# Changing a nanobody against an XRE family regulator

The surface this nanobody covered was mostly one long helical stretch near the target's N-terminus, where isoleucines, alanines and a valine lay among charged side chains. The target was an XRE family transcriptional regulator from Paenibacillaceae, possibly just one domain of it.

Target sequence: MVSEMSYDSIQEIEIIRKRAAMVVALIELRESKGWTQAELARRAGMKQSAIARFESDTTAPRIDTIIRVAMALGVDLTLMPSDPSRNEQAAAAMV

Starting nanobody: QVQLVESGGGLVQAGGSLRLSCAASGSLFGVILMGWYRQAPGKQRELVAVILRDGRTIYADSVEGRSTISSDNAKNTVYLQLSSLKPEDTAVYYCNAFFIRRSGGVRTVDYWGQGTQVTVSS

Co-folded model of the target and the binder:
Amino acid sequence: MVSEMSYDSIQEIEIIRKRAAMVVALIELRESKGWTQAELARRAGMKQSAIARFESDTTAPRIDTIIRVAMALGVDLTLMPSDPSRNEQAAAAMV
Amino acid sequence: QVQLVESGGGLVQAGGSLRLSCAASGSLFGVILMGWYRQAPGKQRELVAVILRDGRTIYADSVEGRSTISSDNAKNTVYLQLSSLKPEDTAVYYCNAFFIRRSGGVRTVDYWGQGTQVTVSS
């Protein structure tokens, strides 16, 4: 008998998706400025290898790292209320 | 453009097994995850299993212990082995790929297959 939903699994997948989308948005911003990873690293006070790792989607970056990269790119992180009807879950799957 | 094609569905008796396949046509660079979801008539689509780029797997509780997801990167193919099938496993099974696209900018992209029917008779 299944007494527990796969809630933790669903949340883990959503965390992975949302984190990837955020990192990719920061990559797009860097590329739109014509900056290399080395240039972003210089502006962020980080090693180039740390930027490469941040952008590789192989680790979960610390919030401090995300903020440092955002600041170097001239943007702020802002909290917005979620819109359940626009989440990427079941609705996006049925195209 | 990437297309996902599912196969391996069909009619099977309760207690039986099936192996679903999802083959990607085209190049899947920057894959973050691939997986399987299912939707029974009148119900919402639900997670079945996901495999991450590093090989980790995530399963819905309803199929844990009865399913195995795996990948063959050489063939751009993901498999879902279902065993001990029950009538409540009857659904259309959809393949999903979530990856990074670098054409026309950098963004994350979801692709879905058209689905393959699995019917489990009592």
């Amino acid at each position: 008998m299944v007494s527990e939903m796969s809630y933790d699994s669903i949340q883990e997948i959503e965390i992975i998706r949302k984190r990837a989308a955020m990192v990719v948005a920061l990559i797009e911003l860097r590329e739109s400025k014509g900056w290399t990873q080395a240039e972003l690293a210089r502006r962020a006070g980080m090693k180039q290898s740390a930027i490469a790792r941040f952008e590789s989607d192989t680790t979960a970056p610390r919030i401090d790292t995300i903020i440092r990269v955002a600041m170097a790119l001239g943007v702020d992180l802002t909290l917005m209320p979620s819109d359940p009807s626009r989440n990427e879950q079941a609705a996006a799957a049925m195209v | 453009q990437v297309q996902l094609v599912e196969s391996g569905g069909g009619l099977v008796q309760a207690g039986g097994s099936l192996r679903l396949s999802c083959a990607a046509s085209g190049s899947l660079f920057g894959v973050i995850l691939m997986g399987w979801y299912r939707q029974a008539p009148g119900k919402q689509r639900e997670l079945v299993a996901v495999i991450l780029r590093d090989g980790r797997t995530i399963y819905a509780d309803s199929v844990e212990g009865r399913s195995t997801i795996s990948s063959d990167n050489a063939k751009n193919t993901v498999y879902l082995q279902l065993s001990s099938l029950k009538p409540e496993d009857t659904a259309v099974y959809y393949c999903n790929a979530f990856f990074i696209r670098r054409s026309g900018g950098v963004r994350t992209v979801d692709y879905w297959g058209q689905g393959t029917q699995v019917t489990v008779s009592s």

Nothing here was measured in a lab: both the structures and the effects of the changes were computed. Residues are numbered sequentially along each chain, not by an antibody scheme.

At the start, the nanobody's framework and CDR2 covered the target around S9 and I13, while CDR3 ran along the helix from R17 to E31. Each mutant was made from, and compared with, the best design so far, called the parent sequence.

## T108E

T108E, in CDR3, was predicted to stabilize the complex and became the parent sequence. The threonine had rested against the target's A21 and V24, and the glutamate kept only A21. Nearby, the binder's I100 gained contact with target A20 and A21, and its R102 with V24, although binder V106 lost a backbone hydrogen bond to E28. The benefit may have come from this resettling of the loop, or from adding negative charge near the target's R17.

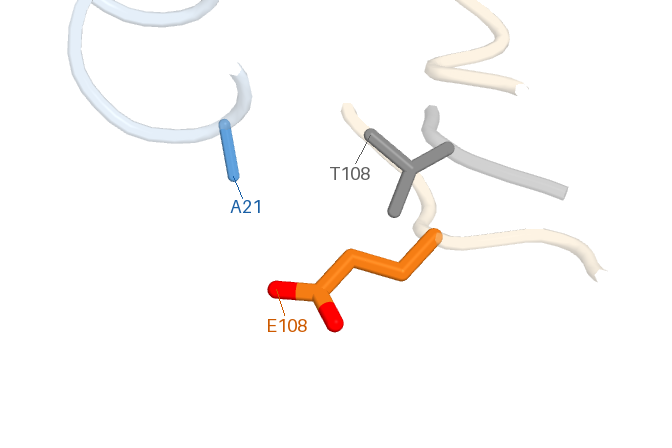
T108E beside target A21, with the old binder laid onto the new pose, the old side chain gray, the new one orange and target residues blue. Throughout, dashed lines are the polar contacts of just the one model drawn; only those that persist from model to model count as bonds in the text.

## E108Q

Turning that glutamate into glutamine made the nanobody less likely to bind, by the model, so E108 stayed. Both side chains touched the target's A21, and the contacts did not explain the difference. Since the two are nearly the same shape, the lost charge was a plausible cause.

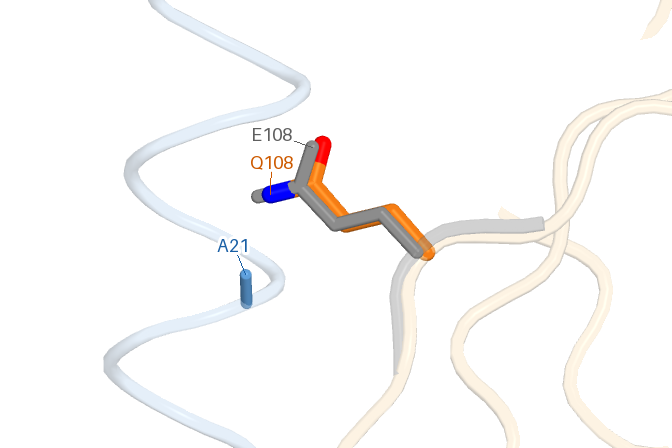
E108Q shown with target A21.

## D54S

D54S, in CDR2, was computed to be unfavorable and was dropped. The aspartate had only grazed the target's T58, and the serine made no lasting contact. The binder's L33 settled against target I16 and R17 without making up the difference. So faint a lost contact offered little explanation.

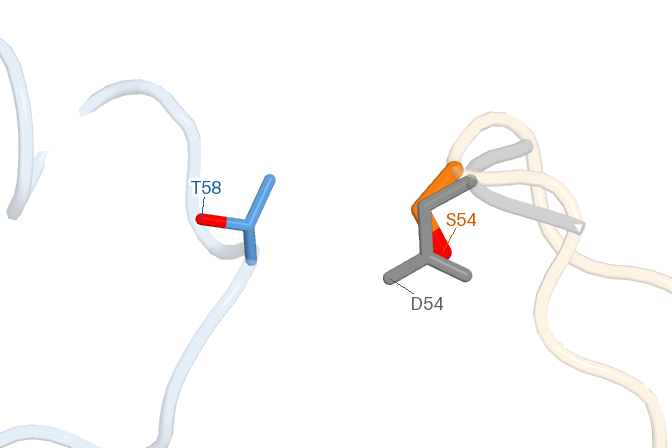
D54S shown with target T58.

## L33Y and S103G

With L33Y in CDR1 and S103G in CDR3, the nanobody was more likely to bind, by the model, and both changes were carried forward. The leucine had just brushed the target's I13, I16 and R17. Tyrosine lay against all of them and hydrogen-bonded to R17, a good use of a broad ring with a polar tip on a partly greasy, partly charged patch.

The serine had made no regular contact, whereas the glycine formed a backbone hydrogen bond to target E28. The binder's E108 also left A21 for a salt bridge with R17. Neither change was tested alone, so the credit could not be divided.

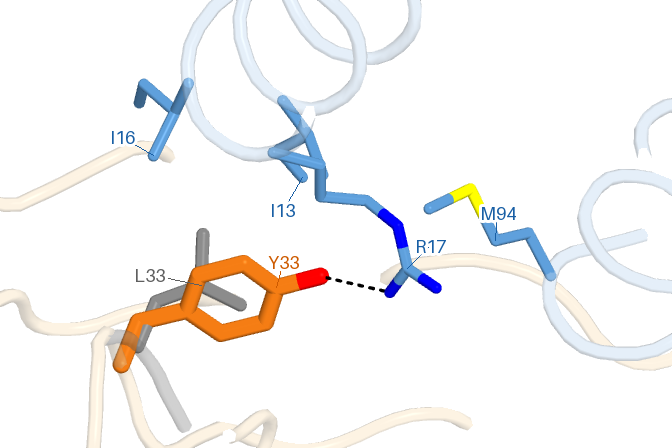
L33Y among target I13, I16, R17 and M94.

## G104R

G104R left the predicted stability about the same and was not kept. This CDR3 glycine had been at the fringe of the target's E28. An arginine might have paired with that acid, but it found no consistent partner.

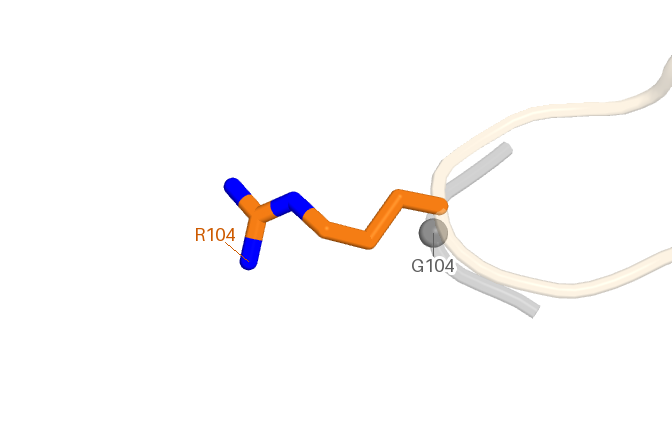
G104R, with no target residue close enough to draw.

## I100Q

The CDR3 change I100Q was predicted to destabilize the complex, and the isoleucine stayed. It had covered the target's A20, A21 and V24. Glutamine kept V24 and hydrogen-bonded to the backbone of target E55, but gave up the alanines.

The pose shifted, breaking the packing of binder I32 on A20, Y33 on R17 and R102 on V24. In exchange, binder R56 formed a salt bridge with E12 and F98 reached A20. A polar amide was probably a poor cover for this small hydrophobic patch.

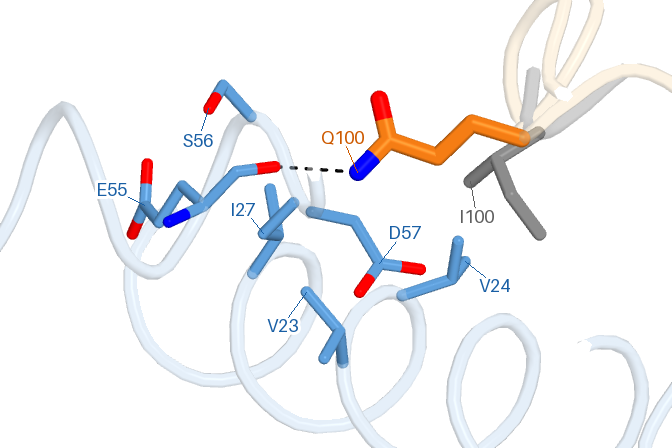
I100Q with target V23, V24, I27, E55, S56 and D57, the old binder laid onto the new pose.

## R56S and F98L

Together, R56S in CDR2 and F98L in CDR3 were computed to be strongly unfavorable, and both were discarded. Serine removed a positive charge that had sat close to the target's R19, but made no contact of its own. Leucine still lay against target R17, as the phenylalanine had. The binder's E108 gained packing against R17, while G103 lost its hydrogen bond to E28.

An aromatic ring can interact with an arginine's charged end in a way leucine cannot, which might account for the drop. The serine could also have contributed.

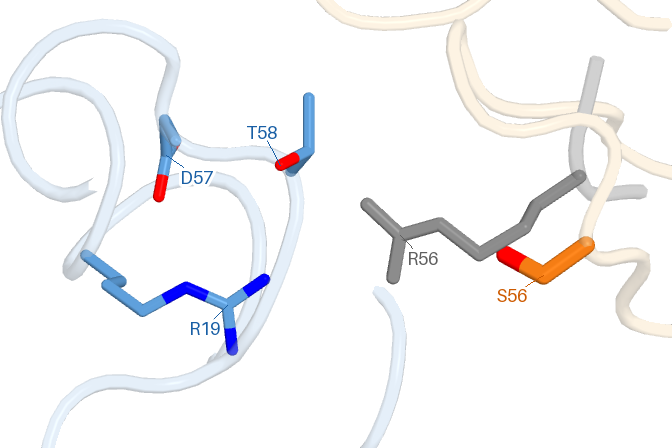
R56S shown with target R19, D57 and T58.

## I32N

By the model, I32N in CDR1 lowered the likelihood of binding, so the parent sequence stood. Isoleucine had sat against the target's A20, whereas asparagine only skimmed A20 and D57. A new hydrogen bond from binder D61 to target S6 did not compensate. The alanine's methyl group seemed to favor a nonpolar neighbor.

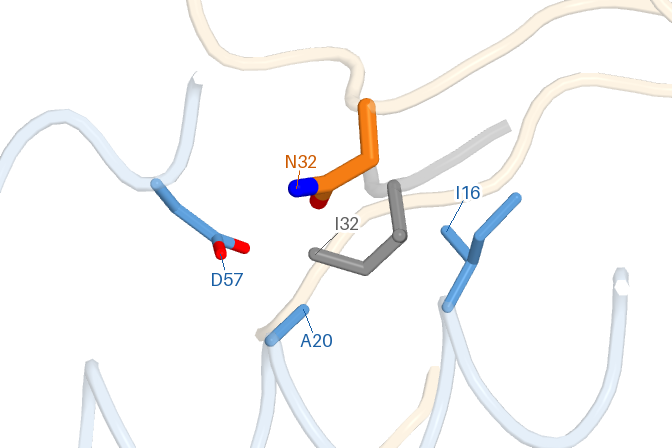
I32N near target I16, A20 and D57.

## I58P

Putting proline in place of CDR2's I58 was predicted to be destabilizing, and I58P was set aside. The isoleucine had spanned the target's S9, E12 and I13, but proline reached only S9. The pose moved, and binder I32 and Y33 lost their packing against A20 and R17, despite new contacts from R53 to T58, R56 to E12 and F98 to A20. Lost hydrophobic coverage was a likely cause, and proline may also have strained the backbone.

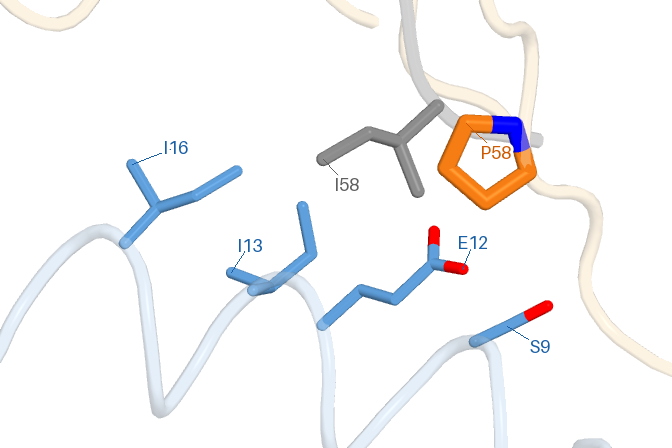
I58P facing target S9, E12, I13 and I16.

## R56Y and G104R

The pair R56Y and G104R was computed to be roughly neutral and was not adopted. Tyrosine removed the like-charge pairing with the target's R19, and it both leaned on and hydrogen-bonded to E12. R104 again found no partner. The tidier chemistry at binder position 56 brought no clear gain, but it suggested that the arginine was replaceable.

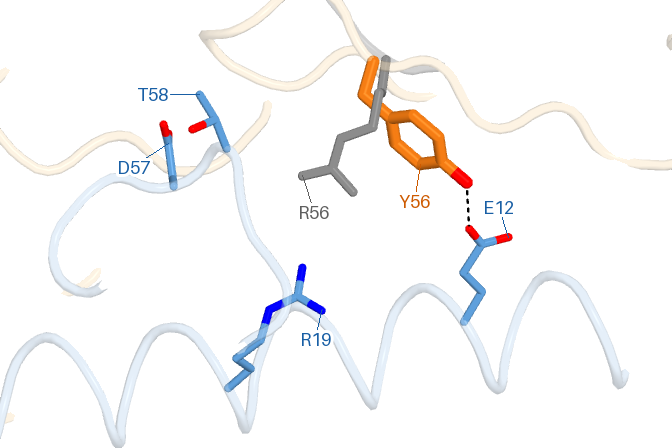
R56Y with target E12, R19, D57 and T58.

## L52V and R56Y

Combining L52V with R56Y, both in CDR2, had little effect on predicted stability, and the parent sequence remained. The shorter valine nearly lost the contact that leucine had made with the target's I16, while the tyrosine again engaged E12. Either both changes were minor or their effects canceled.

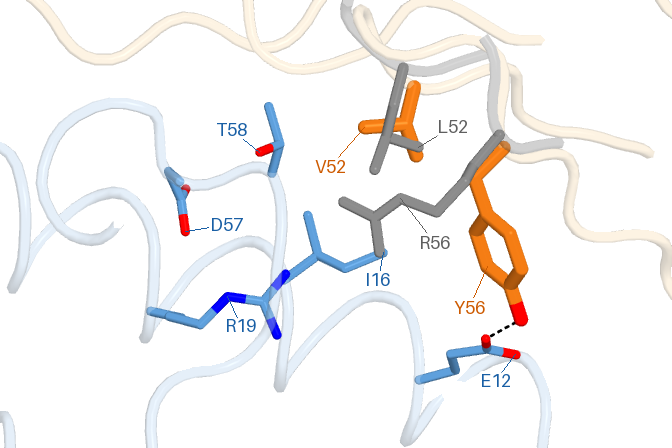
L52V and R56Y with target E12, I16, R19, D57 and T58.

## L52V and G104R

A mutant carrying L52V and G104R was about as likely to bind as the parent sequence, by the model, and was not kept. Valine again drew back from the target's I16, and the arginine lost glycine's faint touch on E28. The hydrogen bond from binder G103 to E28 also disappeared, which suggested that it was dispensable here.

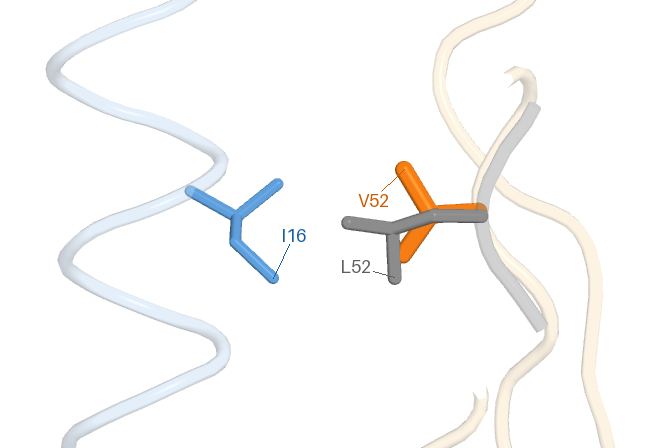
L52V beside target I16.

## F29S and F99L

F29S in CDR1 and F99L in CDR3 were together computed to be neutral, and neither was retained. Neither position engaged the target consistently before or after, which probably explained why both rings could go. The binder's E108 regained contact with target A21.

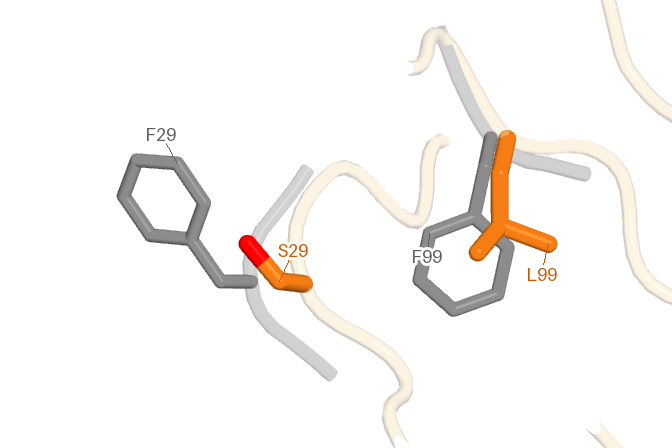
F29S and F99L, with no target residue near enough to show.

## V31I

Predicted stability hardly moved with V31I, so the valine stayed. This CDR1 position had no lasting target contact with either side chain, and the extra carbon apparently had nothing on the target to rest against.

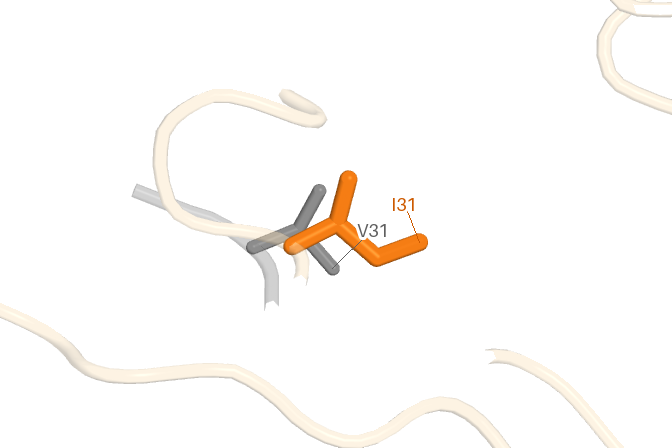
V31I, with no target residue within drawing range.

## D110S

D110S, in CDR3, was predicted to destabilize the complex severely and was rejected. The aspartate had formed a salt bridge with the target's R17. Serine, short and uncharged, made no regular contact, and nothing else in the contacts changed. That pointed to the charge pair as a mainstay of the modelled interface, one that the binder's E108 could not cover for.

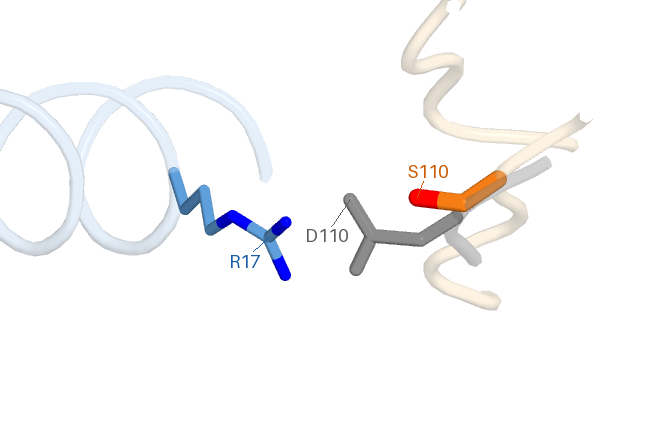
D110S shown with target R17.

## I58K and E108V

The model made the mutant with I58K and E108V far less likely to bind, and both changes were dropped. Lysine kept the target's S9 and E12 and added a salt bridge to E12, but lost I13. Valine exchanged the salt bridge with target R17 for nonpolar contact with A20 and V24.

The pose shifted too: binder I32 left A20 and I100 left A21, while F98 reached A20 and V106 met I27 and E28. Either change could have been responsible, since replacing I58 and neutralizing E108 had each been computed to be unfavorable before.

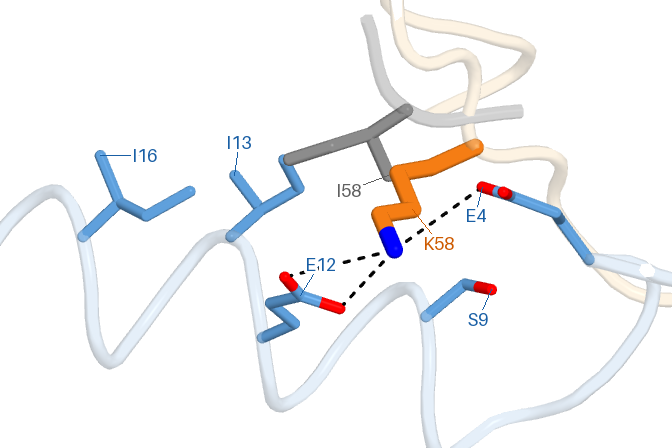
I58K with target E4, S9, E12, I13 and I16.

## F99L

On its own, F99L was computed to make no real difference and was not carried forward. Neither phenylalanine nor leucine held a target contact, unlike the binder's neighboring F98 and I100.

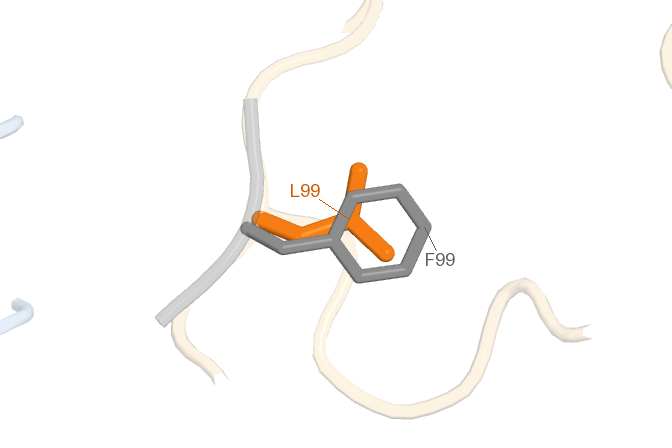
F99L, with no target residue close enough to appear.

## L52V

L52V alone left the predicted complex about as stable as before, and the leucine stayed. Valine once more loosened the contact with the target's I16. The cost may have been negligible because binder Y33 also covered that residue.

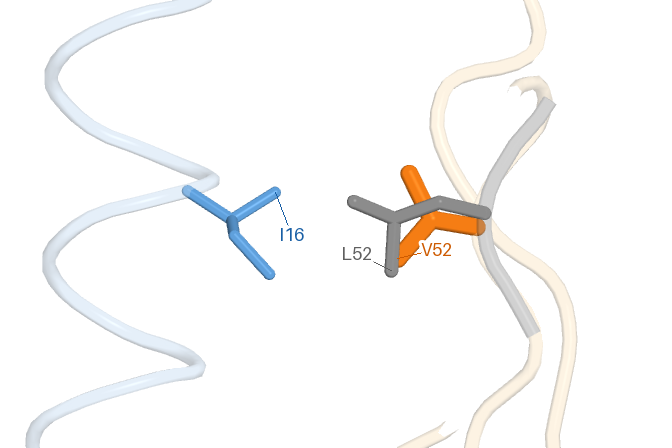
L52V next to target I16.

## The design with L33Y, S103G and T108E

The best design overall carried L33Y, S103G and T108E. By the model, it was far more likely to bind than the starting nanobody, though its predicted interface was only moderately confident.

Final sequence: QVQLVESGGGLVQAGGSLRLSCAASGSLFGVIYMGWYRQAPGKQRELVAVILRDGRTIYADSVEGRSTISSDNAKNTVYLQLSSLKPEDTAVYYCNAFFIRRGGGVREVDYWGQGTQVTVSS

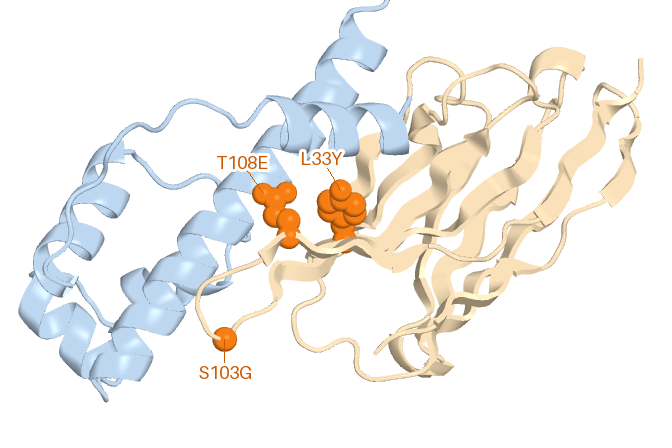
The whole final complex, with the target pale blue, the binder pale orange and side chains that differ from the start as orange spheres.

The predictions favored surrounding the target's R17 with acidic and aromatic side chains. On the binder, that meant aspartate at 110, the clearest single requirement, and glutamate at 108. Tyrosine at 33 and phenylalanine at 98 completed the group, although each was tested only alongside another change.

They also favored nonpolar cover along the helix, with isoleucine at binder position 58 over the target's I13, at 32 over A20, and at 100 over A20, A21 and V24. Binder D54 was worth keeping for unclear reasons, while the changes tried at 29, 31, 52, 99 and 104 mattered little. The moves to avoid were neutralizing the acids near R17, putting proline at 58, and trading those isoleucines for polar residues, even when a new hydrogen bond or salt bridge came with the trade.